The target is a UPF0033 domain-containing protein from Pseudomonadota, possibly a single domain of a longer chain. The site spans a helical surface and a neighboring loop, and the binder is a nanobody of 120 residues.

Target sequence: MKEINLERLLCPMPVIKTQNALRGMQSGEQLKVICTDPGTMHDIPAWCKVNDYILVEAKQVEDKYQFVIEVK

Starting nanobody: QWQLVESGGGLVQAGGSLRLSCTASGFTISTYPMAWYRQTAGNEREWVAFILDDGFALYAKSVKGRFTISRDNAKNTVYLQMNSLKPEDTAVYYCATVELISGDHYETHWGQGTPVTVSS

Folding the sequences together gives this model.
């Protein structure tokens, strides 16, 4: 599973970098995203919904926010 | 070279509206994210709104429902429509974009800012 580390990045950078990473991926592939900006718990799910990506997982572990996004 | 020039700032009474413009030169905005930030004296720049190249827009909680970001790619211009203005919206407003330099390195380009004053 491809993983990107977006810790210590503030809005809008986590969404920008997630978008760029997904553009090169094929249907059924998954991307793990790691963030520390609490706003990402709203922003990344909202972006996935609008752009028709599958949000497989979104969770907080200590001070980090982790997402697994699947390309349809 | 990439340049961003803001305009449309000024003095307005609370409850009023302003539309800010940011015109780009040296690049075309059509494939770049565009953003508005603002800054009050003694504080760091605060994110206000951004719009991706695909039209996805996000807003800071303090301005959601009152401000609208939009892009006009034909004019190489991004706008911030500010409605229901409050004295707390008083700030210098900056336009920004990010350029991918290499791999995972991005450079942020800023305009010089346009001041907005909202009087009570």
């Amino acid at each position: 599973m491809k993983e990107i580390n977006l810790e210590r990045l503030l809005c809008p950078m986590p969404v920008i970098k997630t978008q760029n990473a997904l553009r090169g991926m094929q249907s059924g592939e998954q991307l793990k995203v790691i963030c520390t900006d609490p706003g990402t718990m709203h922003d990344i799910p909202a972006w996935c919904k609008v752009n028709d990506y599958i949000l497989v997982e979104a969770k907080q572990v200590e001070d980090k926010y982790q997402f697994v996004i699947e390309v349809k | 070279q990439w340049q961003l020039v803001e305009s449309g700032g000024g003095l307005v009474q609370a409850g009023g509206s302003l539309r800010l413009s940011c015109t780009a030169s040296g690049f075309t905005i059509s494939t770049y994210p565009m953003a508005w930030y603002r800054q009050t004296a003694g504080n760091e720049r605060e994110w206000v709104a951004f719009i991706l190249d695909d039209g996805f827009a996000l807003y800071a909680k303090s301005v959601k429902g009152r401000f609208t970001i939009s892009r006009d790619n034909a004019k190489n211009t991004v706008y911030l429509q500010m409605n229901s203005l409050k004295p707390e919206d008083t700030a210098v407003y900056y336009c920004a974009t990010v350029e991918l330099i290499s791999g995972d390195h991005y450079e942020t380009h800023w305009g010089q800012g346009t001041p907005v004053t909202v009087s009570s």

Every structure here is modeled, and every verdict on binding is a prediction drawn from that modeling, with nothing measured. Each round makes one substitution in the baseline, the best design so far.

## Round 1: D54H

What does D54H do in the binder's CDR2? The predicted effect is negative, so aspartate stays. D54 only grazes target Q19, W47 and N51, yet with histidine the model finds no reliable placement for the nanobody. This spot may prefer an acid to a ring.

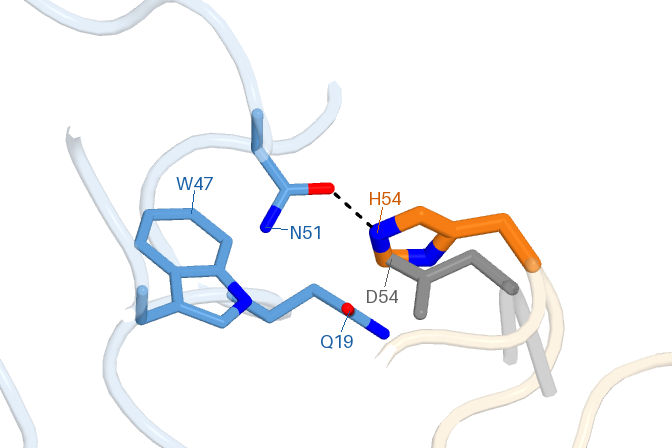
D54H beside target Q19, W47 and N51, with the old side chain gray, the new one orange and target residues blue. Throughout, dashed lines are the polar contacts of just the one model drawn; the text goes by what most predictions agree on, which may be fewer bonds.

## Round 2: L58H

And L58H, farther along CDR2? This variant is predicted to bind worse and is dropped. Leucine rests against target D43, whereas histidine leaves the docking uncertain. Perhaps its rigid ring needs more room.

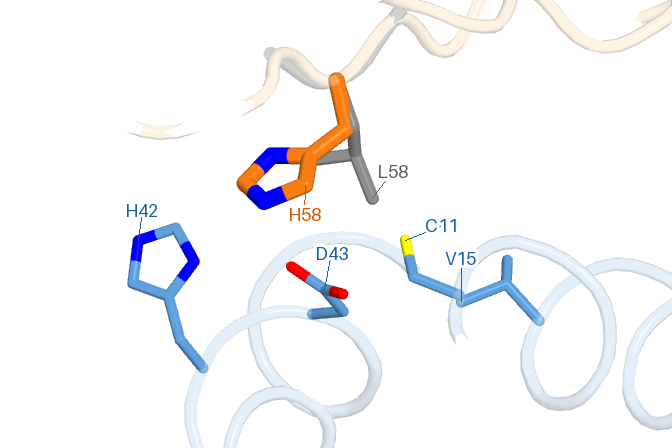
L58H with target C11, V15, H42 and D43.

## Round 3: H105G

What if CDR3 loses a side chain through H105G? The design is predicted to bind far better and becomes the baseline. Histidine has no lasting target contact, and glycine merely brushes target K17.

Elsewhere, binder D54 gains hydrogen bonds to target W47 and N51, and binder F56 meets target V15, while binder Y106 loses its hydrogen bond to target N20. Glycine's backbone freedom may let the whole interface settle differently.

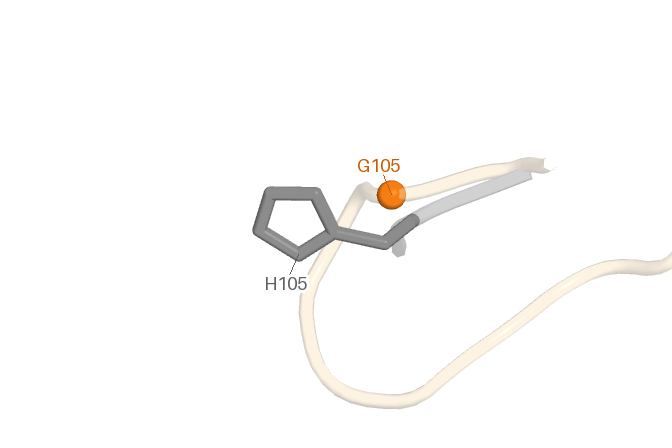
H105G, with no target residue near enough to show.

## Round 4: F56Y

How does F56Y, adding a hydroxyl in CDR2, fare? By the model it is far less likely to bind, so phenylalanine remains. F56 lies against target V15, A46, W47 and V50; the tyrosine variant has no dependable pose. That nonpolar patch probably cannot repay the cost of stripping water from a hydroxyl.

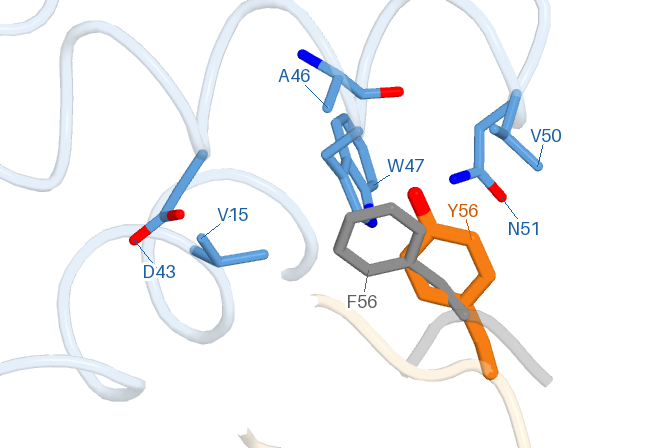
F56Y among target V15, A46, W47 and V50.

## Round 5: L52Y

Does L52Y suit CDR2? It is predicted to destabilize the complex greatly and is discarded. Leucine sits against target Q19 and W47, but the variant cannot be placed with confidence, suggesting that tyrosine is too bulky here.

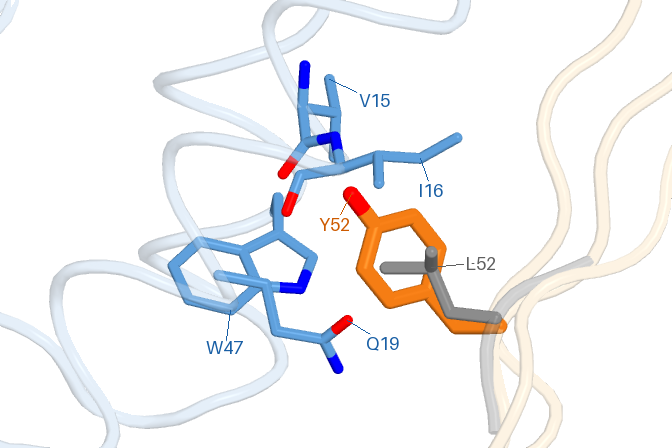
L52Y laid onto the earlier design's pose, with target V15, I16, Q19 and W47.

## Round 6: D54E

What comes of lengthening a CDR2 acid with D54E? The predicted effect is positive, and glutamate joins the baseline. Aspartate hydrogen-bonds to target Q19, W47 and N51; glutamate keeps W47 and N51 but releases Q19. Its reach might improve the geometry, though the contacts alone do not explain the gain.

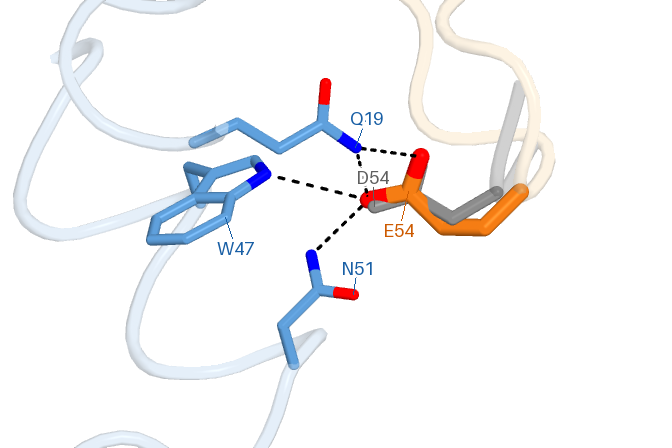
D54E near target Q19, W47 and N51.

## Round 7: V98I

Does the extra carbon of V98I matter in CDR3? Predicted binding is about the same, so the baseline keeps valine. Either side chain nestles against target M13 and I16.

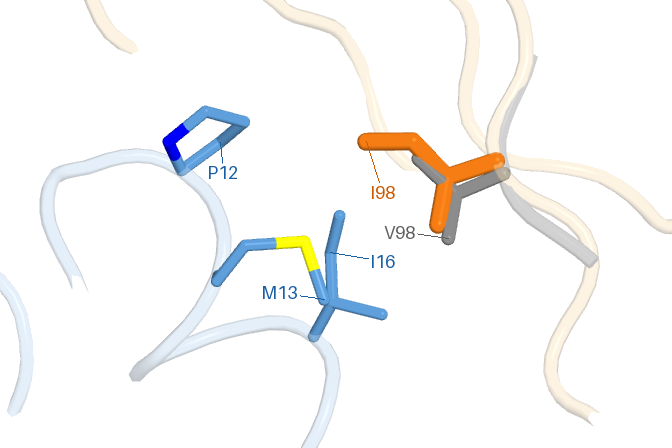
V98I with target P12, M13 and I16.

## Round 8: L58K

What about a positive charge in CDR2, through L58K? The variant is predicted to bind far worse and is set aside. Leucine's contact with target D43 might suggest an opening for a salt bridge, but lysine yields no trustworthy complex. As with histidine, size may be the obstacle.

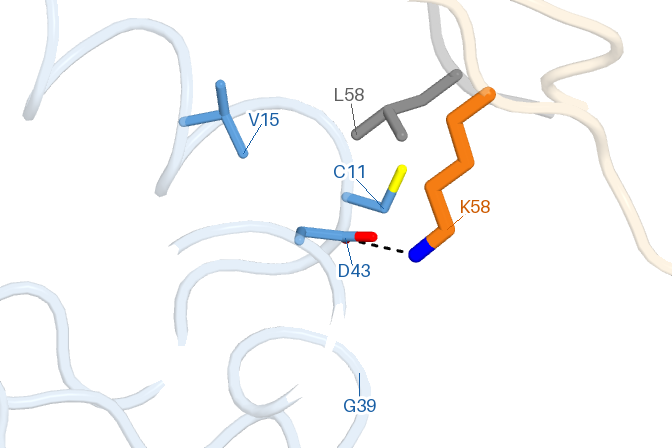
L58K near target C11, V15, G39 and D43.

## Round 9: L58S

How does the same position respond to L58S? Serine is predicted to stabilize the complex and is carried forward. A hydrogen bond to target D43 replaces leucine's packing, so a small donor seems to suit this carboxylate. The gain comes even though binder W47, L52 and F56 lose their packing against target P12, Q19 and V15, respectively.

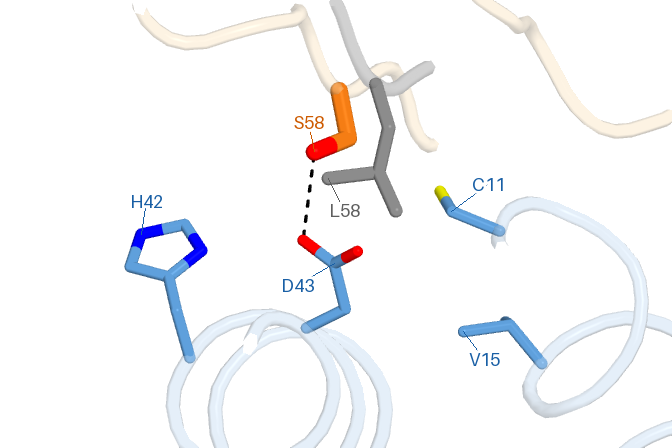
L58S beside target C11, V15, H42 and D43.

## Round 10: D53Y

What happens when D53Y trades a CDR2 acid for a ring? The predicted effect is strongly negative, and aspartate is retained. D53 hydrogen-bonds to target Q19 and forms a salt bridge with target R23. Tyrosine leans on both and hydrogen-bonds to R23, while binder E54 picks up a bond to Q19. Apparently none of this replaces the charge pair.

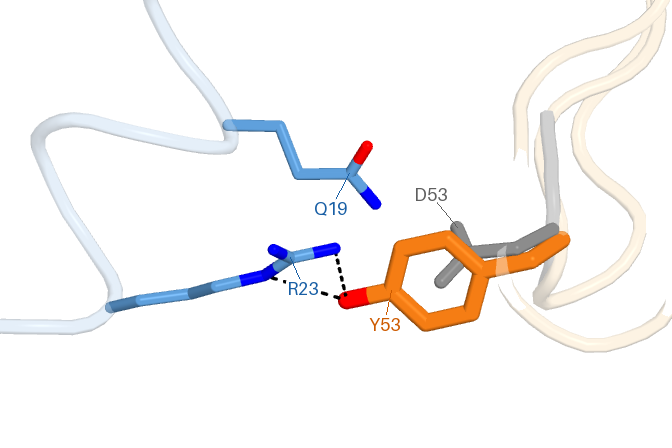
D53Y with target Q19 and R23.

## Round 11: L100E

How does CDR3 take L100E? Binding becomes far less likely, by the model, so leucine stays. L100 packs against target I16 and N20. Glutamate offers only a hydrogen bond to N20, and binder V98 also loses its hold on I16. A charge probably disrupts the nonpolar cover over that target residue.

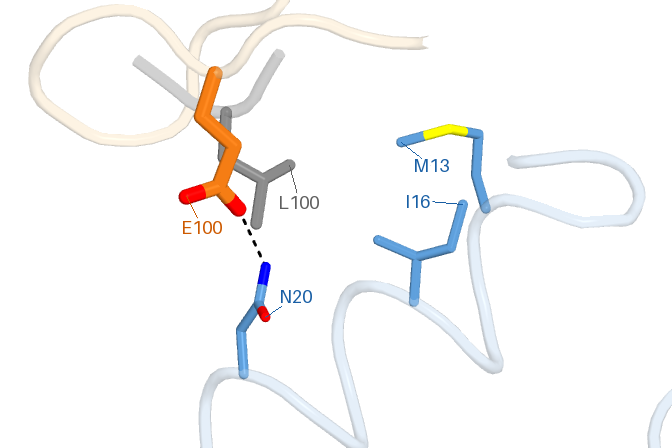
L100E near target M13, I16 and N20.

## Round 12: V98I

What does V98I do now that the baseline carries S58? It is predicted to bind better and is adopted. Isoleucine touches target M13 and I16 just as valine does, perhaps filling the space more snugly. The contacts do not explain the difference from round 7, but a substitution's value may depend on the rest of the binder.

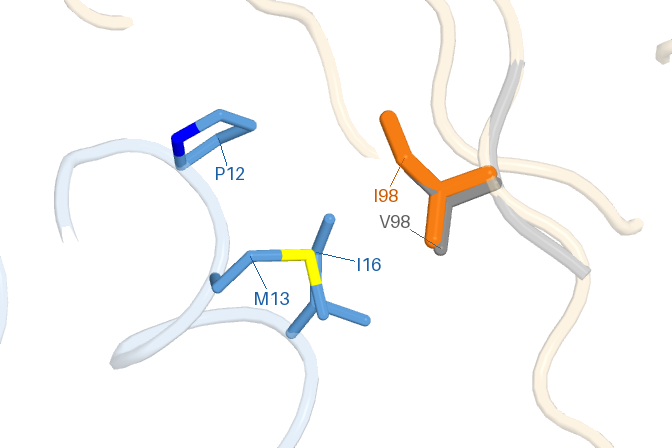
V98I beside target P12, M13 and I16.

## Round 13: D104K

What follows from reversing a CDR3 charge with D104K? The model predicts a large destabilization, leaving the baseline unchanged. D104 makes a backbone hydrogen bond with target K17. Lysine hardly reaches that residue, and binder Y106 loses its packing there too. Repulsion between the lysines is a plausible cause.

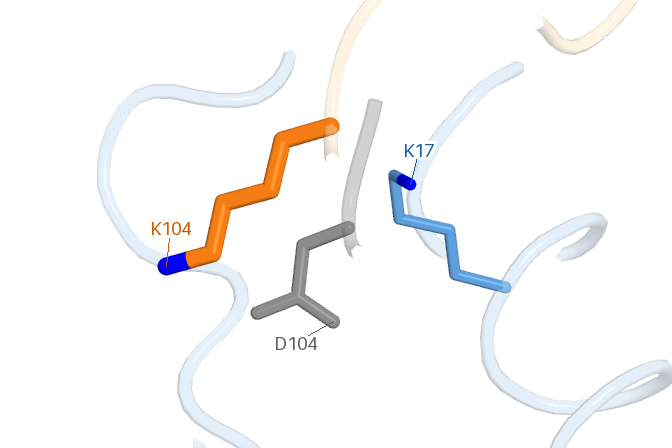
D104K with target K17.

## Round 14: L100V

Where does L100V, a shorter nonpolar side chain in CDR3, leave us? It is predicted to bind far worse and is not kept. Leucine spans target I16 and N20, while valine only skims N20. Taken with L100E, this suggests that the position needs both reach and nonpolar character.

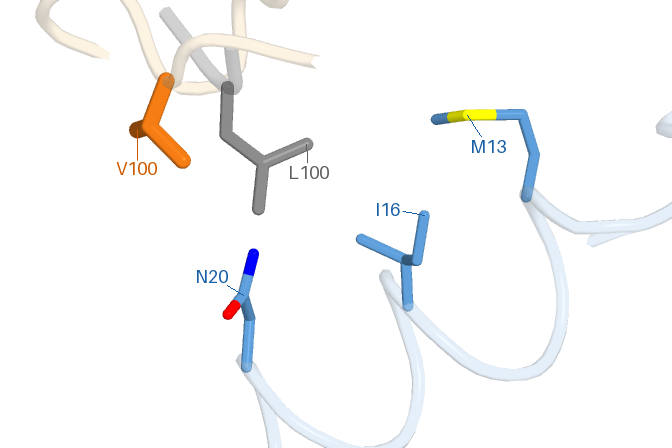
L100V with target M13, I16 and N20.

## Round 15: E54D

What if E54D restores the original CDR2 acid? The predicted effect is roughly neutral, so glutamate remains. Aspartate keeps the hydrogen bonds to target W47 and N51 and regains the bond to Q19. With binder S58 and I98 present, the acid's length seems to matter little.

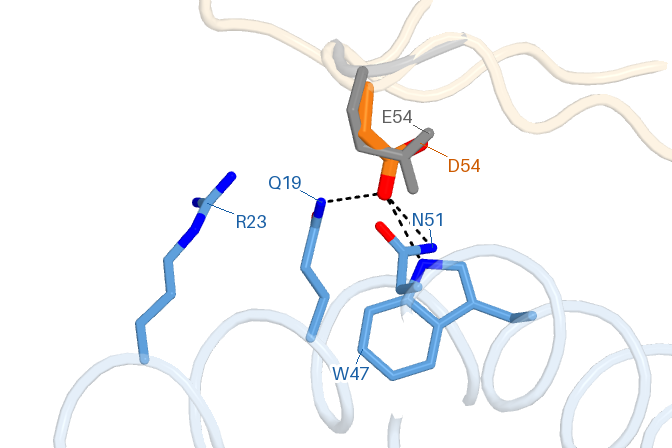
E54D among target Q19, R23, W47 and N51.

## Round 16: A57P

How does A57P affect CDR2? Its predicted effect is strongly negative, and alanine stays. Neither residue touches the target consistently, and binder E54 even gains a hydrogen bond to target Q19, so contacts do not account for the loss. Proline may strain the backbone between binder F56 and S58.

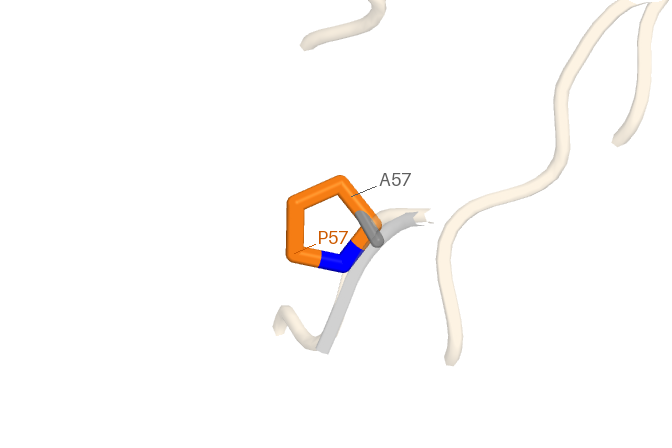
A57P, with no target residue close enough to draw.

## Round 17: Y106R

What should we expect from Y106R in CDR3? By the model the variant is less likely to bind, so tyrosine is kept. Y106 lies against target M13 and K17, whereas arginine holds only M13, possibly because K17 repels it. New packing of binder I98 on target P12, and of binder L100 on K17, does not compensate.

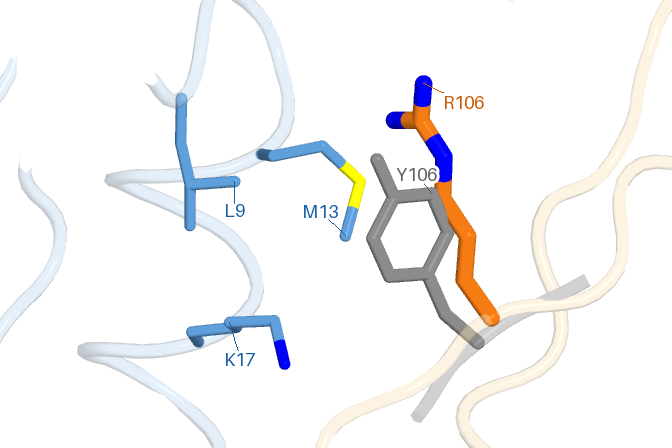
Y106R near target L9, M13 and K17.

## Round 18: F56L

What does F56L, replacing a CDR2 ring with a branched chain, bring? It is predicted to destabilize the complex sharply, and the baseline stands. Phenylalanine now covers target D43, A46 and W47; with leucine, no convincing arrangement emerges. Together with F56Y, this points to a need for a broad, wholly nonpolar ring.

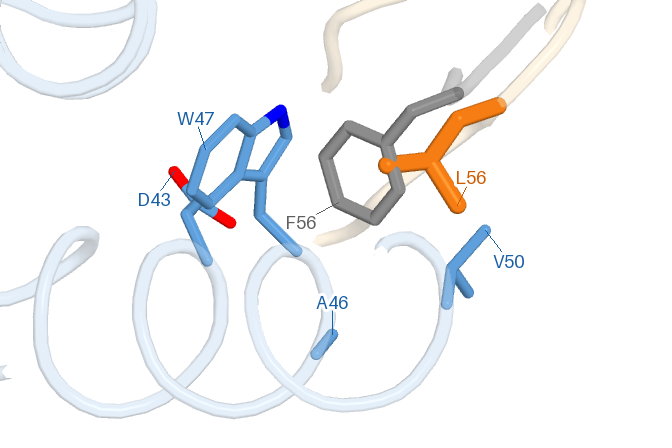
F56L beside target D43, A46, W47 and V50.

## The resulting design

The best design combines D54E, L58S, V98I and H105G. It is predicted to bind far better than the starting nanobody, and its interface is modeled with confidence.

Final sequence: QWQLVESGGGLVQAGGSLRLSCTASGFTISTYPMAWYRQTAGNEREWVAFILDEGFASYAKSVKGRFTISRDNAKNTVYLQMNSLKPEDTAVYYCATIELISGDGYETHWGQGTPVTVSS

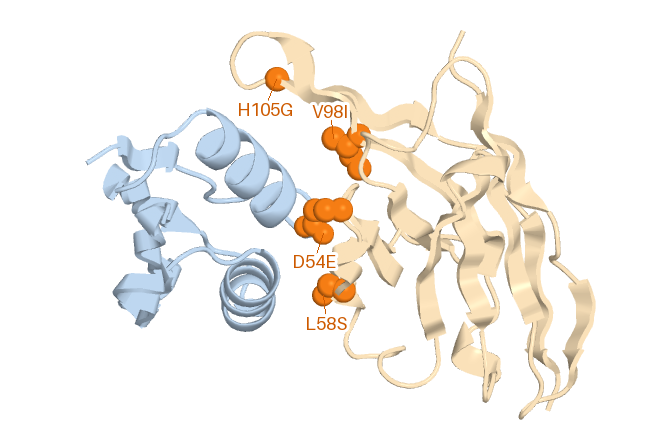
The final complex, with the target pale blue, the binder pale orange and side chains that differ from the start as orange spheres.

So what does this target want? In CDR2, the predictions favor aspartate at 53 for target Q19 and R23, either acid at 54 for target W47 and N51, phenylalanine at 56 over target A46 and W47, and a small hydrogen-bond donor at 58 for target D43.

In CDR3, they favor isoleucine at 98 and leucine at 100 around target I16, aspartate at 104 and tyrosine at 106 beside target K17, and glycine at 105. Binder P33, W47 and F50 add packing against target I16, C11, P12 and V15, although no round tests them.

The predictions argue against positive charges near target K17, tyrosine at binder positions 52, 53 or 56, histidine at 54 or 58, lysine at 58, proline at 57, an acid at 100, and smaller side chains at 56 or 100.